# Changing a nanobody against a RelE/ParE family toxin

The target is a type II toxin-antitoxin system RelE/ParE family toxin from Aquidulcibacter, or possibly one domain of it.

Target sequence: MKLSWTHQAFGDREAILDHIARDNAIAAVETDDLIVAAVENLLVFPMMGRLGRVAGTRELVVAKSDYIVAYRLADQHQEVVILCVIHGAQQWPEMME

Starting nanobody, numbered sequentially along the chain: QVQLQESGGGLVQAGGSLRLSCAASGRTSSILAMGWFRQAPGKEREFVAAVEWDDGYTYNADSVKGRFTISRDNAKNTVSLQMNSLKPEDTAVYYCAAWAGYGYNEDGVDYWGQGTQVTVSS

Structure prediction before any mutation:
Amino acid sequence: MKLSWTHQAFGDREAILDHIARDNAIAAVETDDLIVAAVENLLVFPMMGRLGRVAGTRELVVAKSDYIVAYRLADQHQEVVILCVIHGAQQWPEMME
Amino acid sequence: QVQLQESGGGLVQAGGSLRLSCAASGRTSSILAMGWFRQAPGKEREFVAAVEWDDGYTYNADSVKGRFTISRDNAKNTVSLQMNSLKPEDTAVYYCAAWAGYGYNEDGVDYWGQGTQVTVSS
């Protein structure tokens, strides 16, 4: 099982870290740890994410946080590609177009 | 709506084997994968194994790799877990799980069974 992060996904992690760290550096690190842990669960079973709003993508809720990881499966499910990390305030069953 | 019913749990001595089964009923055409979690007393529920419904590809937690084998029967909407070389630390309630792609939780599971007890004695 191969794991890849897009440039956008790395940028999202950095932006999240920087945003939270303005007020609480410990919380920023803890949140990034939760994102990484959720992503590592996809290496155990890559279908844990729900079907994403964009066809061909999936979305995994990051436990104990307000974040969602968007990803896709490639190479006959032997590769997980992390596309972006988004804030769950944009939670949206109705935003699936 | 999907209902999941486990069977096959029980008491077994260390080194022994058990086979769990889980039958799905209801709107089963939405199922993308089925599998098993387990929860020992005082511990968090953990992933054990899963099988993709269309492709048959299987996944196993490291703790059970080489000892447990998951299999499916699409015609009967059934998943089974063959558990060999059982150890006391495998003692837990085993829950059947189904993924349909709509889960809002960290496990992504859409449907849970009621659980079946597996007890491995020394």

All structures and outcomes here are computed predictions, untested by experiment.

1. The first change is Tyr57Phe, in the binder's CDR2, where the tyrosine lies against the target's Gln78 and hydrogen bonds to it. Predicted binding is essentially unchanged, and the starting design stays. The phenylalanine, with no hydroxyl, rests on the target's Gln76 instead, so the hydrogen bond seems to be worth little.

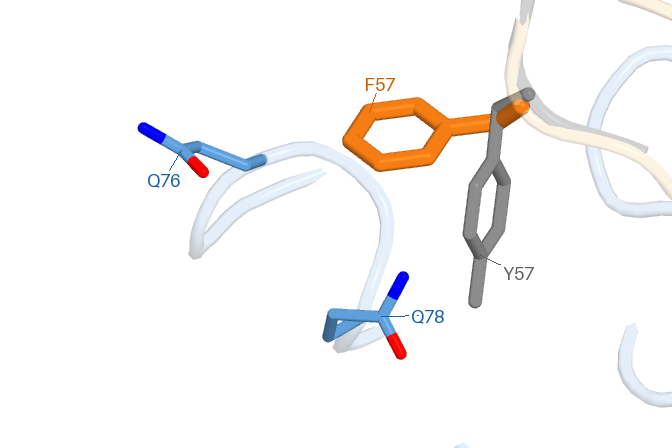
Tyr57Phe beside target Gln76 and Gln78, with the old side chain in gray, the new one in orange and target residues in blue. The close-ups each come from a single predicted structure, whose polar contacts are dashed; some don't hold up in repeat predictions, and the text doesn't count them.

2. Tyr57Leu replaces the same Gln78-contacting tyrosine with an aliphatic side chain. This makes no real difference to predicted binding, and Tyr57 stays. Leucine only grazes the target's Gln76 and His77, which suggests that the aromatic ring is dispensable too.

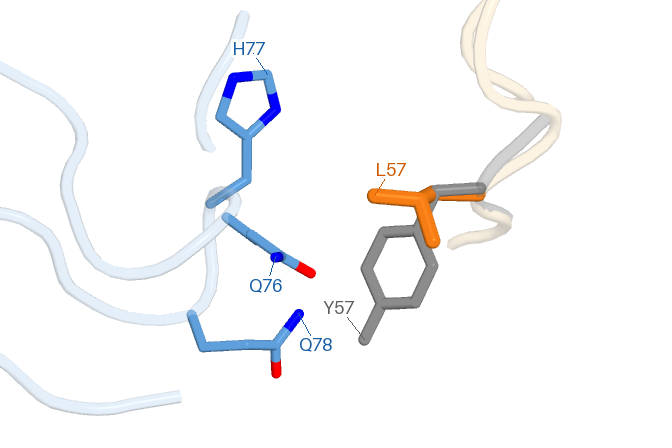
Tyr57Leu with target Gln76, His77 and Gln78.

3. In CDR3, Glu106 sits against the target's Ala63, and this step tries Glu106Trp. Predicted binding is weaker, so the change is dropped. Tryptophan reaches the same alanine and gains no new partner. Its large, rigid ring may be awkward to accommodate here.

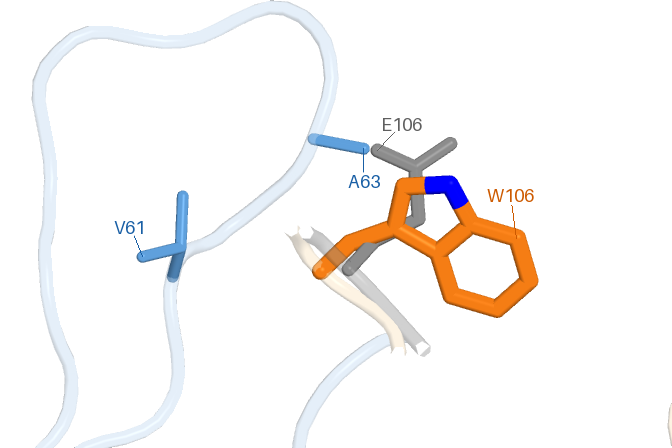
Glu106Trp near target Val61 and Ala63.

4. Asp107Glu lengthens a CDR3 side chain that only brushes the target's Met48. The change is predicted to weaken binding greatly and is discarded. The model can no longer place the binder reliably. So light a contact does not explain this, though the loop may have little room for a longer side chain.

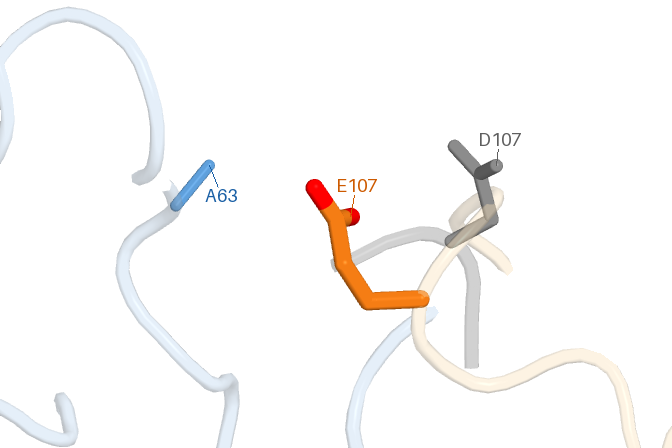
Asp107Glu near target Ala63, with the designs superposed.

5. Asp55Asn swaps an acid for its neutral amide in CDR2, where the aspartate makes marginal contact with the target's His77. Predicted binding is far weaker, and the starting design remains the best so far. No dependable complex emerges, and the contacts offer no clear reason for such a response.

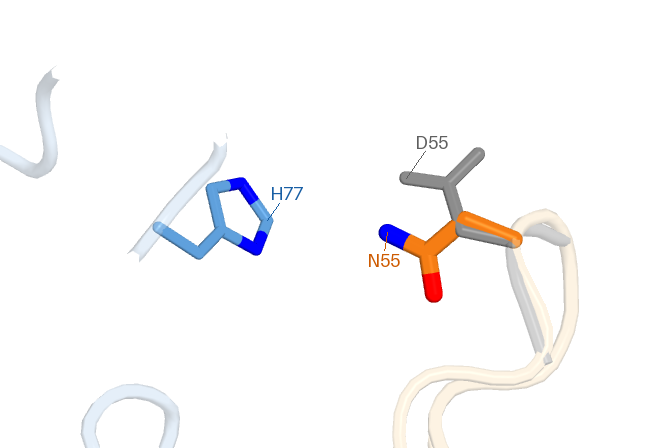
Asp55Asn beside target His77, with the designs superposed.

6. Asp107Thr puts a short, neutral, branched side chain in place of the aspartate that brushes the target's Met48. This is predicted to strengthen binding, and it becomes the best design so far. Threonine touches Met48 just as lightly, but the binder's Tyr104 gains contact with the target's Val61. The benefit is probably indirect, with a compact, uncharged residue letting CDR3 settle better.

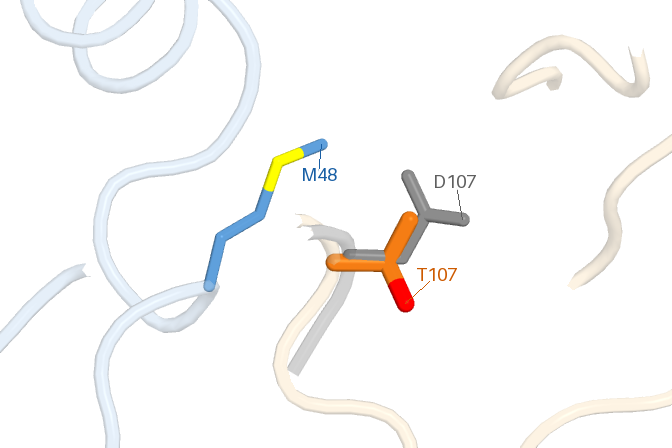
Asp107Thr beside target Met48.

7. The binder's Ala50, in CDR2, rests on the target's Phe45, and the change is Ala50Pro. Predicted binding becomes much weaker, with no trustworthy pose, so alanine stays. Proline lacks a backbone NH and restricts the chain's geometry, which could distort the strand that presents this methyl group to the aromatic ring.

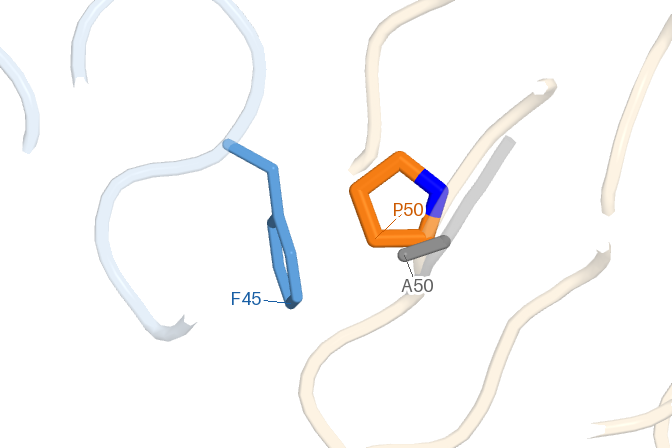
Ala50Pro beside target Phe45, with the designs superposed.

8. Gly103Trp adds the largest side chain at a CDR3 position that just reaches the target's Arg50. The result is much weaker predicted binding, and the change is not kept. The binder's placement becomes uncertain. There may be no room for a side chain, or the loop may need a backbone conformation that glycine adopts most easily.

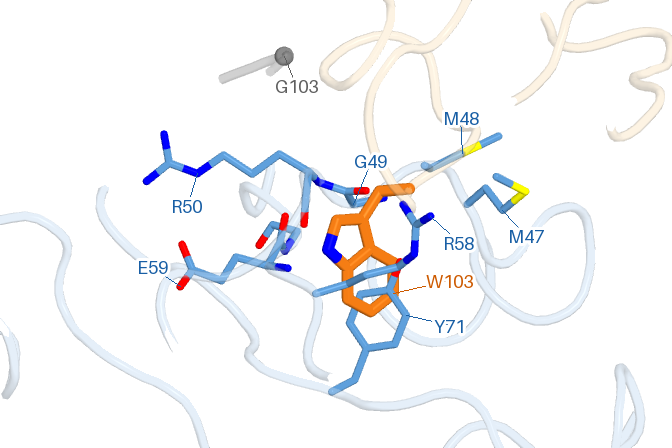
Gly103Trp among target Met48, Gly49, Arg50, Arg58 and Leu60, with the designs superposed.

9. Next comes Tyr104Asp, at a CDR3 tyrosine that lies across the target's Arg50, Val61 and Ile68. Predicted binding is stronger, and Asp104 joins Thr107 in the best design so far. The aspartate gives up the ring's packing and forms a salt bridge with Arg50. Pairing with the arginine's positive charge is apparently worth more than covering it and its hydrophobic neighbors.

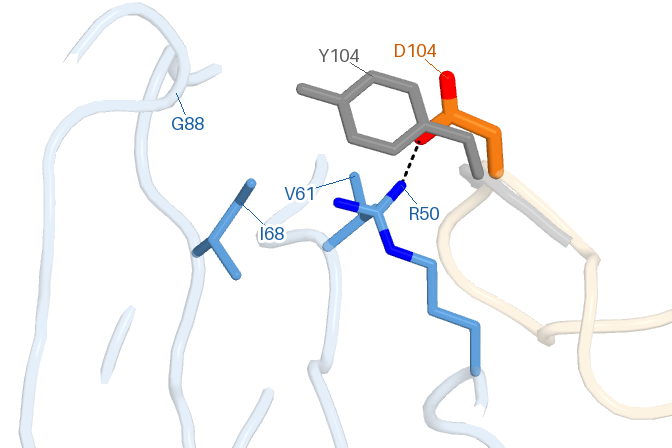
Tyr104Asp with target Arg50, Val61, Ile68 and Gly88.

10. Gly101Val alters a CDR3 residue whose backbone hydrogen bonds to the backbone of the target's Leu51. It is predicted to weaken binding sharply, so glycine is retained. The model finds no convincing arrangement for the pair. A main-chain bond needs a close approach, which a branched side chain could obstruct directly or by reshaping the loop.

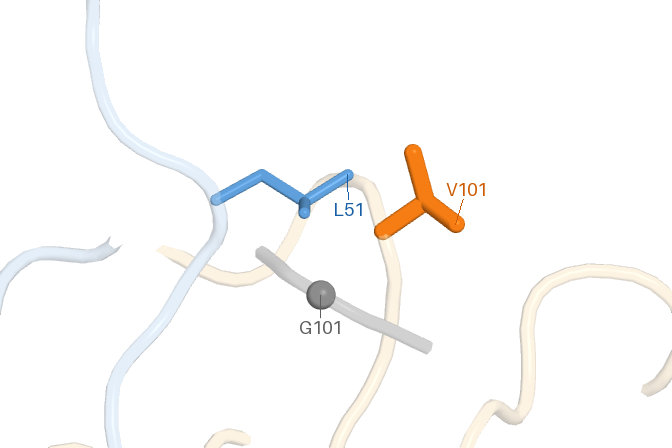
Gly101Val beside target Leu51.

11. This step combines Asp55Ser/Tyr57Gln/Ala100Leu. In the best design so far, Asp55 hydrogen bonds to the target's His77, Tyr57 leans on that histidine, and Ala100 in CDR3 skims the target's Leu51. Together they give stronger predicted binding, and all three are carried forward. Ser55 has no consistent partner, Gln57 lightly touches the target's Gln76, His77 and Gln78, and Leu100 still only skims Leu51. The binder's Glu52 gains packing against His77, while its Tyr59 loses a hydrogen bond to that residue and its Ala33 loses contact with the target's Met47. A rearrangement around His77 may help, but no single change can be credited. Position 55 evidently can do without its charge here, so charge alone is a doubtful explanation for step 5.

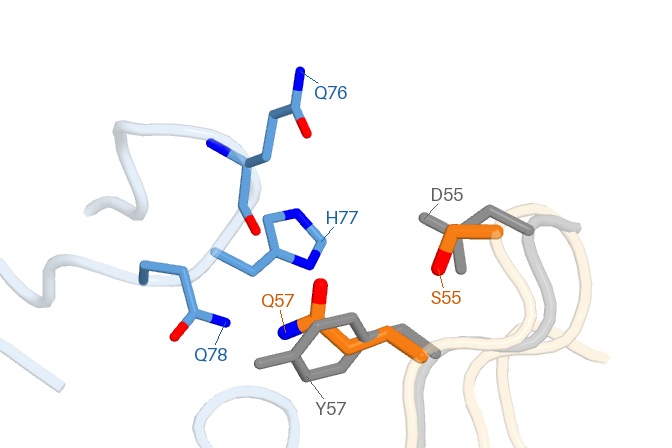
Tyr57Gln and Asp55Ser with target Gln76, His77 and Gln78.

12. Leu32Tyr/Tyr59Phe/Gly103Asp involves all three binding loops. Leu32 in CDR1 contacts the target's Leu51, Tyr59 in CDR2 covers its Phe45 and Pro46, and Gly103 lies at the edge of its Arg50. Predicted binding is far weaker, and none of the changes is adopted. The complex is too uncertain to read contacts from. Filling the glycine position is a suspect, given step 8, but the larger ring at 32 or the missing hydroxyl at 59 could also matter.

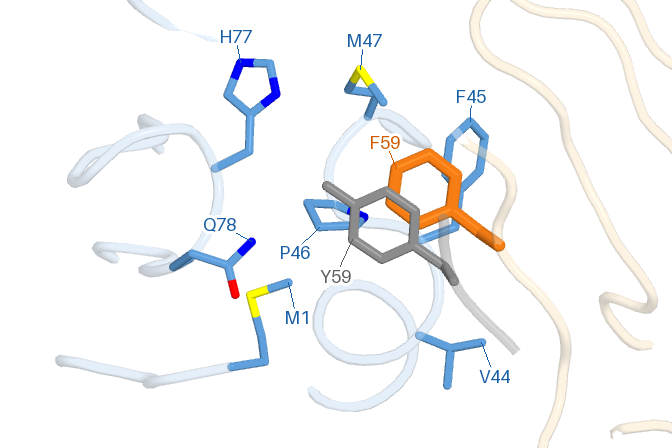
Tyr59Phe near target Val44, Phe45, Pro46, Met47 and His77.

13. Asn105His introduces an imidazole ring where the CDR3 asparagine makes glancing contact with the target's Val61. This is predicted to weaken binding substantially, and asparagine stays. The binder shifts on the target, His105 finds no stable partner, and the salt bridge from Asp104 to the target's Arg50 disappears. Asn105 may help shape the loop that positions its acidic neighbor.

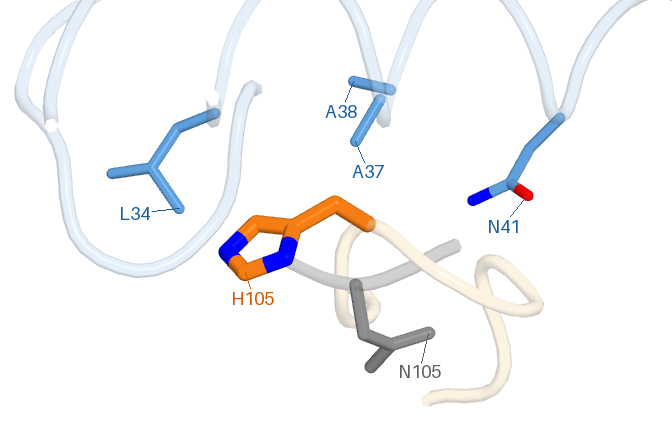
Asn105His with target Leu34, Ala37, Ala38 and Asn41, with the designs superposed.

14. Gly103Asp/Asp104Lys/Asn105Ser rewrites the stretch in which Gly103 grazes the target's Arg50, Asp104 pairs with it and Asn105 brushes the target's Val61. Predicted binding is much weaker, and the set is rejected. The binder moves: Asp103 hydrogen bonds to the target's Gln78, Lys104 lies on Val44 and Phe45, and Ser105 lightly meets Pro46, His77 and Gln78. A backbone hydrogen bond between the binder's Gly108 and the target's Met48 is also lost. Lysine would be repelled by Arg50, a plausible cause, although the other two changes cannot be cleared.

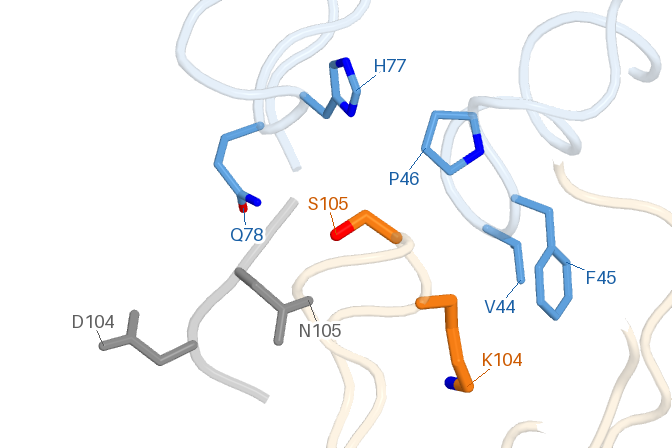
Asp104Lys and Asn105Ser with target Val44, Phe45, Pro46, His77 and Gln78, with the designs superposed.

15. Asp104Leu exchanges the salt-bridge partner of the target's Arg50 for a hydrophobic residue of similar shape. On its own, this makes predicted binding far weaker, so aspartate stays. No reliable pose remains. Leucine offers arginine neither a negative charge nor the aromatic face of the original tyrosine, which may be why it fails where both of those served.

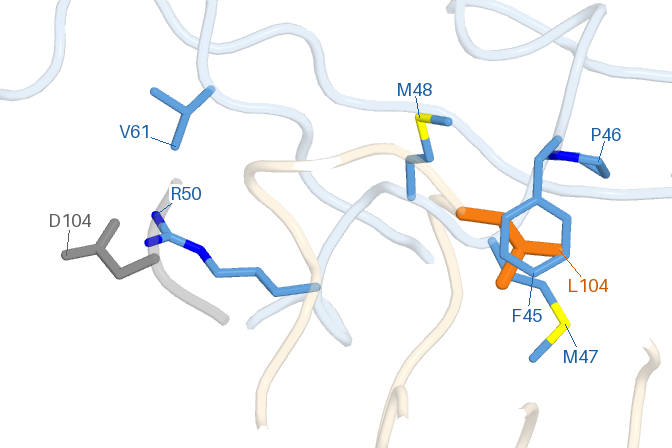
Asp104Leu near target Met48, Arg50 and Val61, with the designs superposed.

16. In Ala50Gly/Tyr59Phe/Gly101Leu, the old Ala50 and Tyr59 both contact the target's Phe45, Tyr59 also meets its Pro46, and Gly101 bonds to its Leu51 backbone. The combination is predicted to weaken binding severely and is set aside. The binder has no well-defined placement. Leucine at 101 may repeat the trouble with valine, while glycine at 50 removes a methyl group from against Phe45, but their effects cannot be separated from each other or from Tyr59Phe.

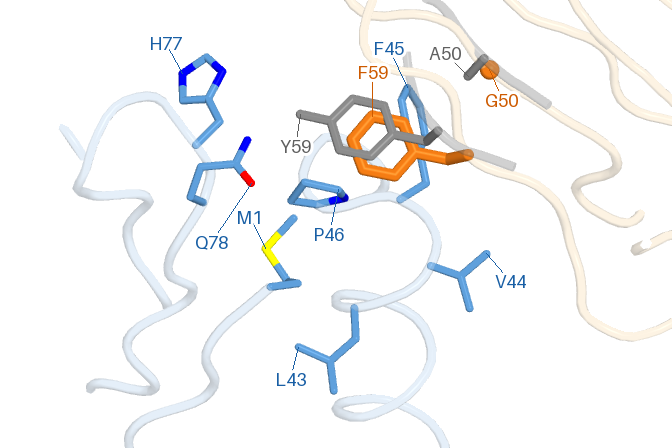
Tyr59Phe and Ala50Gly near target Val44, Phe45, Pro46 and His77.

17. Tyr102Gln/Thr107Met/Gly108Met lies wholly in CDR3. Tyr102 and Thr107 lightly touch the target's Arg50 and Met48 respectively, and Gly108 makes the backbone hydrogen bond to Met48. Much weaker binding is predicted, and the best design so far stands. The model gives no credible complex. Two long methionines could crowd that backbone pairing, in keeping with the result for glutamate at 107, though losing Tyr102 may contribute.

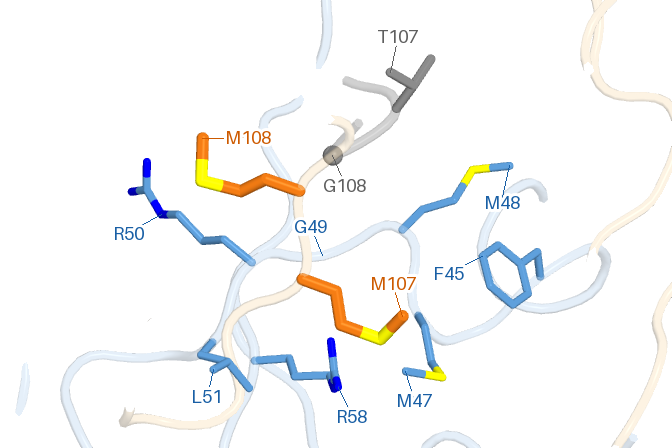
Gly108Met and Thr107Met near target Met47, Met48, Gly49 and Arg50, with the designs superposed.

18. Gly103Asp/Asp104Gln/Glu106Phe replaces the glycine beside the target's Arg50, the aspartate paired with it, and the glutamate on the target's Ala63. Predicted binding falls a long way, the pose is unresolved, and the changes are dropped. Each echoes an earlier loss: a side chain at 103, removal of the acid at 104, and an aromatic ring at 106. Any of them could be responsible.

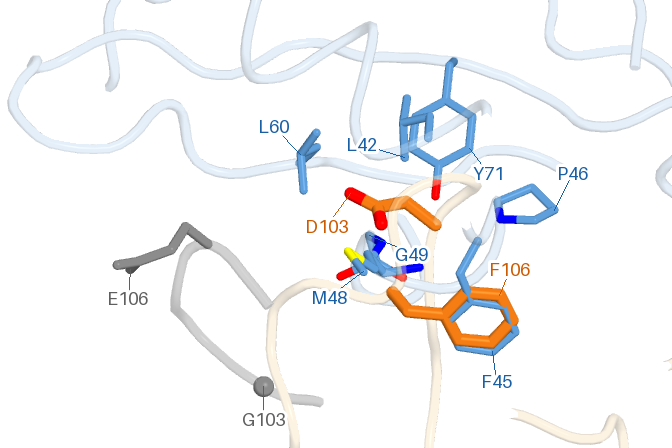
Glu106Phe and Gly103Asp near target Phe45, Met48, Gly49 and Leu60, with the designs superposed.

19. Glu106Ser shortens and neutralizes the side chain resting on the target's Ala63. Predicted binding stays about level, so Glu106 is kept. Serine maintains the contact, suggesting that neither the charge nor the length of glutamate is needed, and that tryptophan's problem was its bulk.

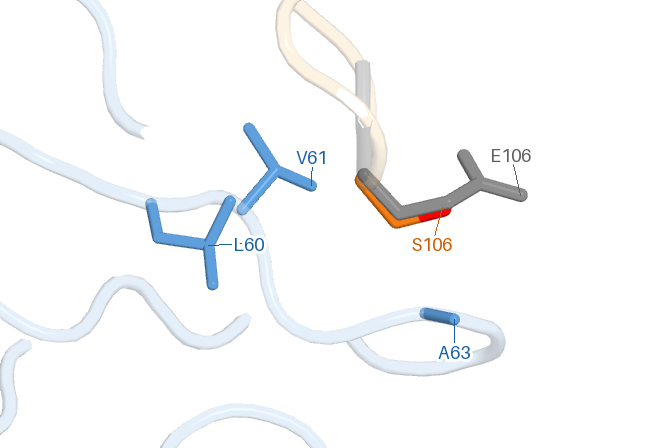
Glu106Ser with target Leu60, Val61 and Ala63.

The best design overall is the one from step 11, carrying Asp55Ser/Tyr57Gln/Ala100Leu/Tyr104Asp/Asp107Thr. Its predicted binding is far stronger than that of the starting nanobody, and its interface is modelled with confidence.

Final sequence: QVQLQESGGGLVQAGGSLRLSCAASGRTSSILAMGWFRQAPGKEREFVAAVEWDSGQTYNADSVKGRFTISRDNAKNTVSLQMNSLKPEDTAVYYCAAWLGYGDNETGVDYWGQGTQVTVSS

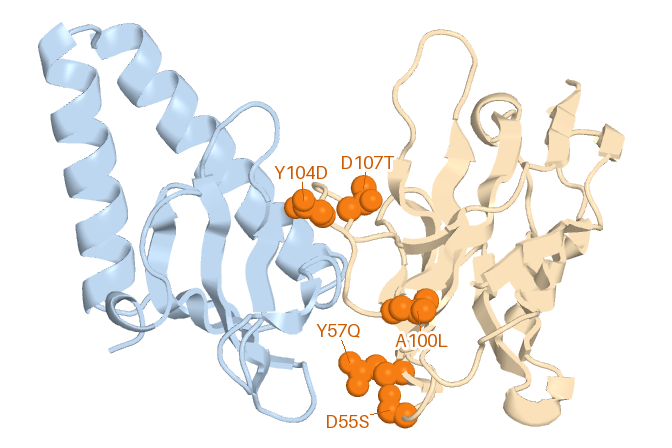
The whole final complex, with the target in pale blue, the binder in pale orange and the side chains that differ from the start as orange spheres.

The predictions favor a binder that covers the target's hydrophobic stretch from Val44 to Met48. Framework Phe47 lies on the target's Val44, Phe45 and Met48, while the binder's small Ala50 and aromatic Tyr59 and Trp99 gather around Phe45. At the margins, the binder's Leu32 meets the target's Leu51, and its Glu52 contacts Met47 and hydrogen bonds to His77. Of these binder residues, only Ala50 was changed alone, so the case for the others rests mainly on their modelled contacts.

In CDR3, the predictions favor aspartate at 104 to pair with the target's Arg50, and glycines at 101 and 108, whose backbones bond to the target's Leu51 and Met48. They also favor keeping Gly103 and Asn105 and using a compact, neutral threonine at 107, residues that touch the target little but probably shape the loop. Binder position 57 is permissive, and 106 accepts glutamate or serine. The changes to avoid are added bulk at 101, 103, 106 or 107, leucine and probably lysine at 104, histidine at 105, proline at 50 and, at least in the starting design, asparagine at 55.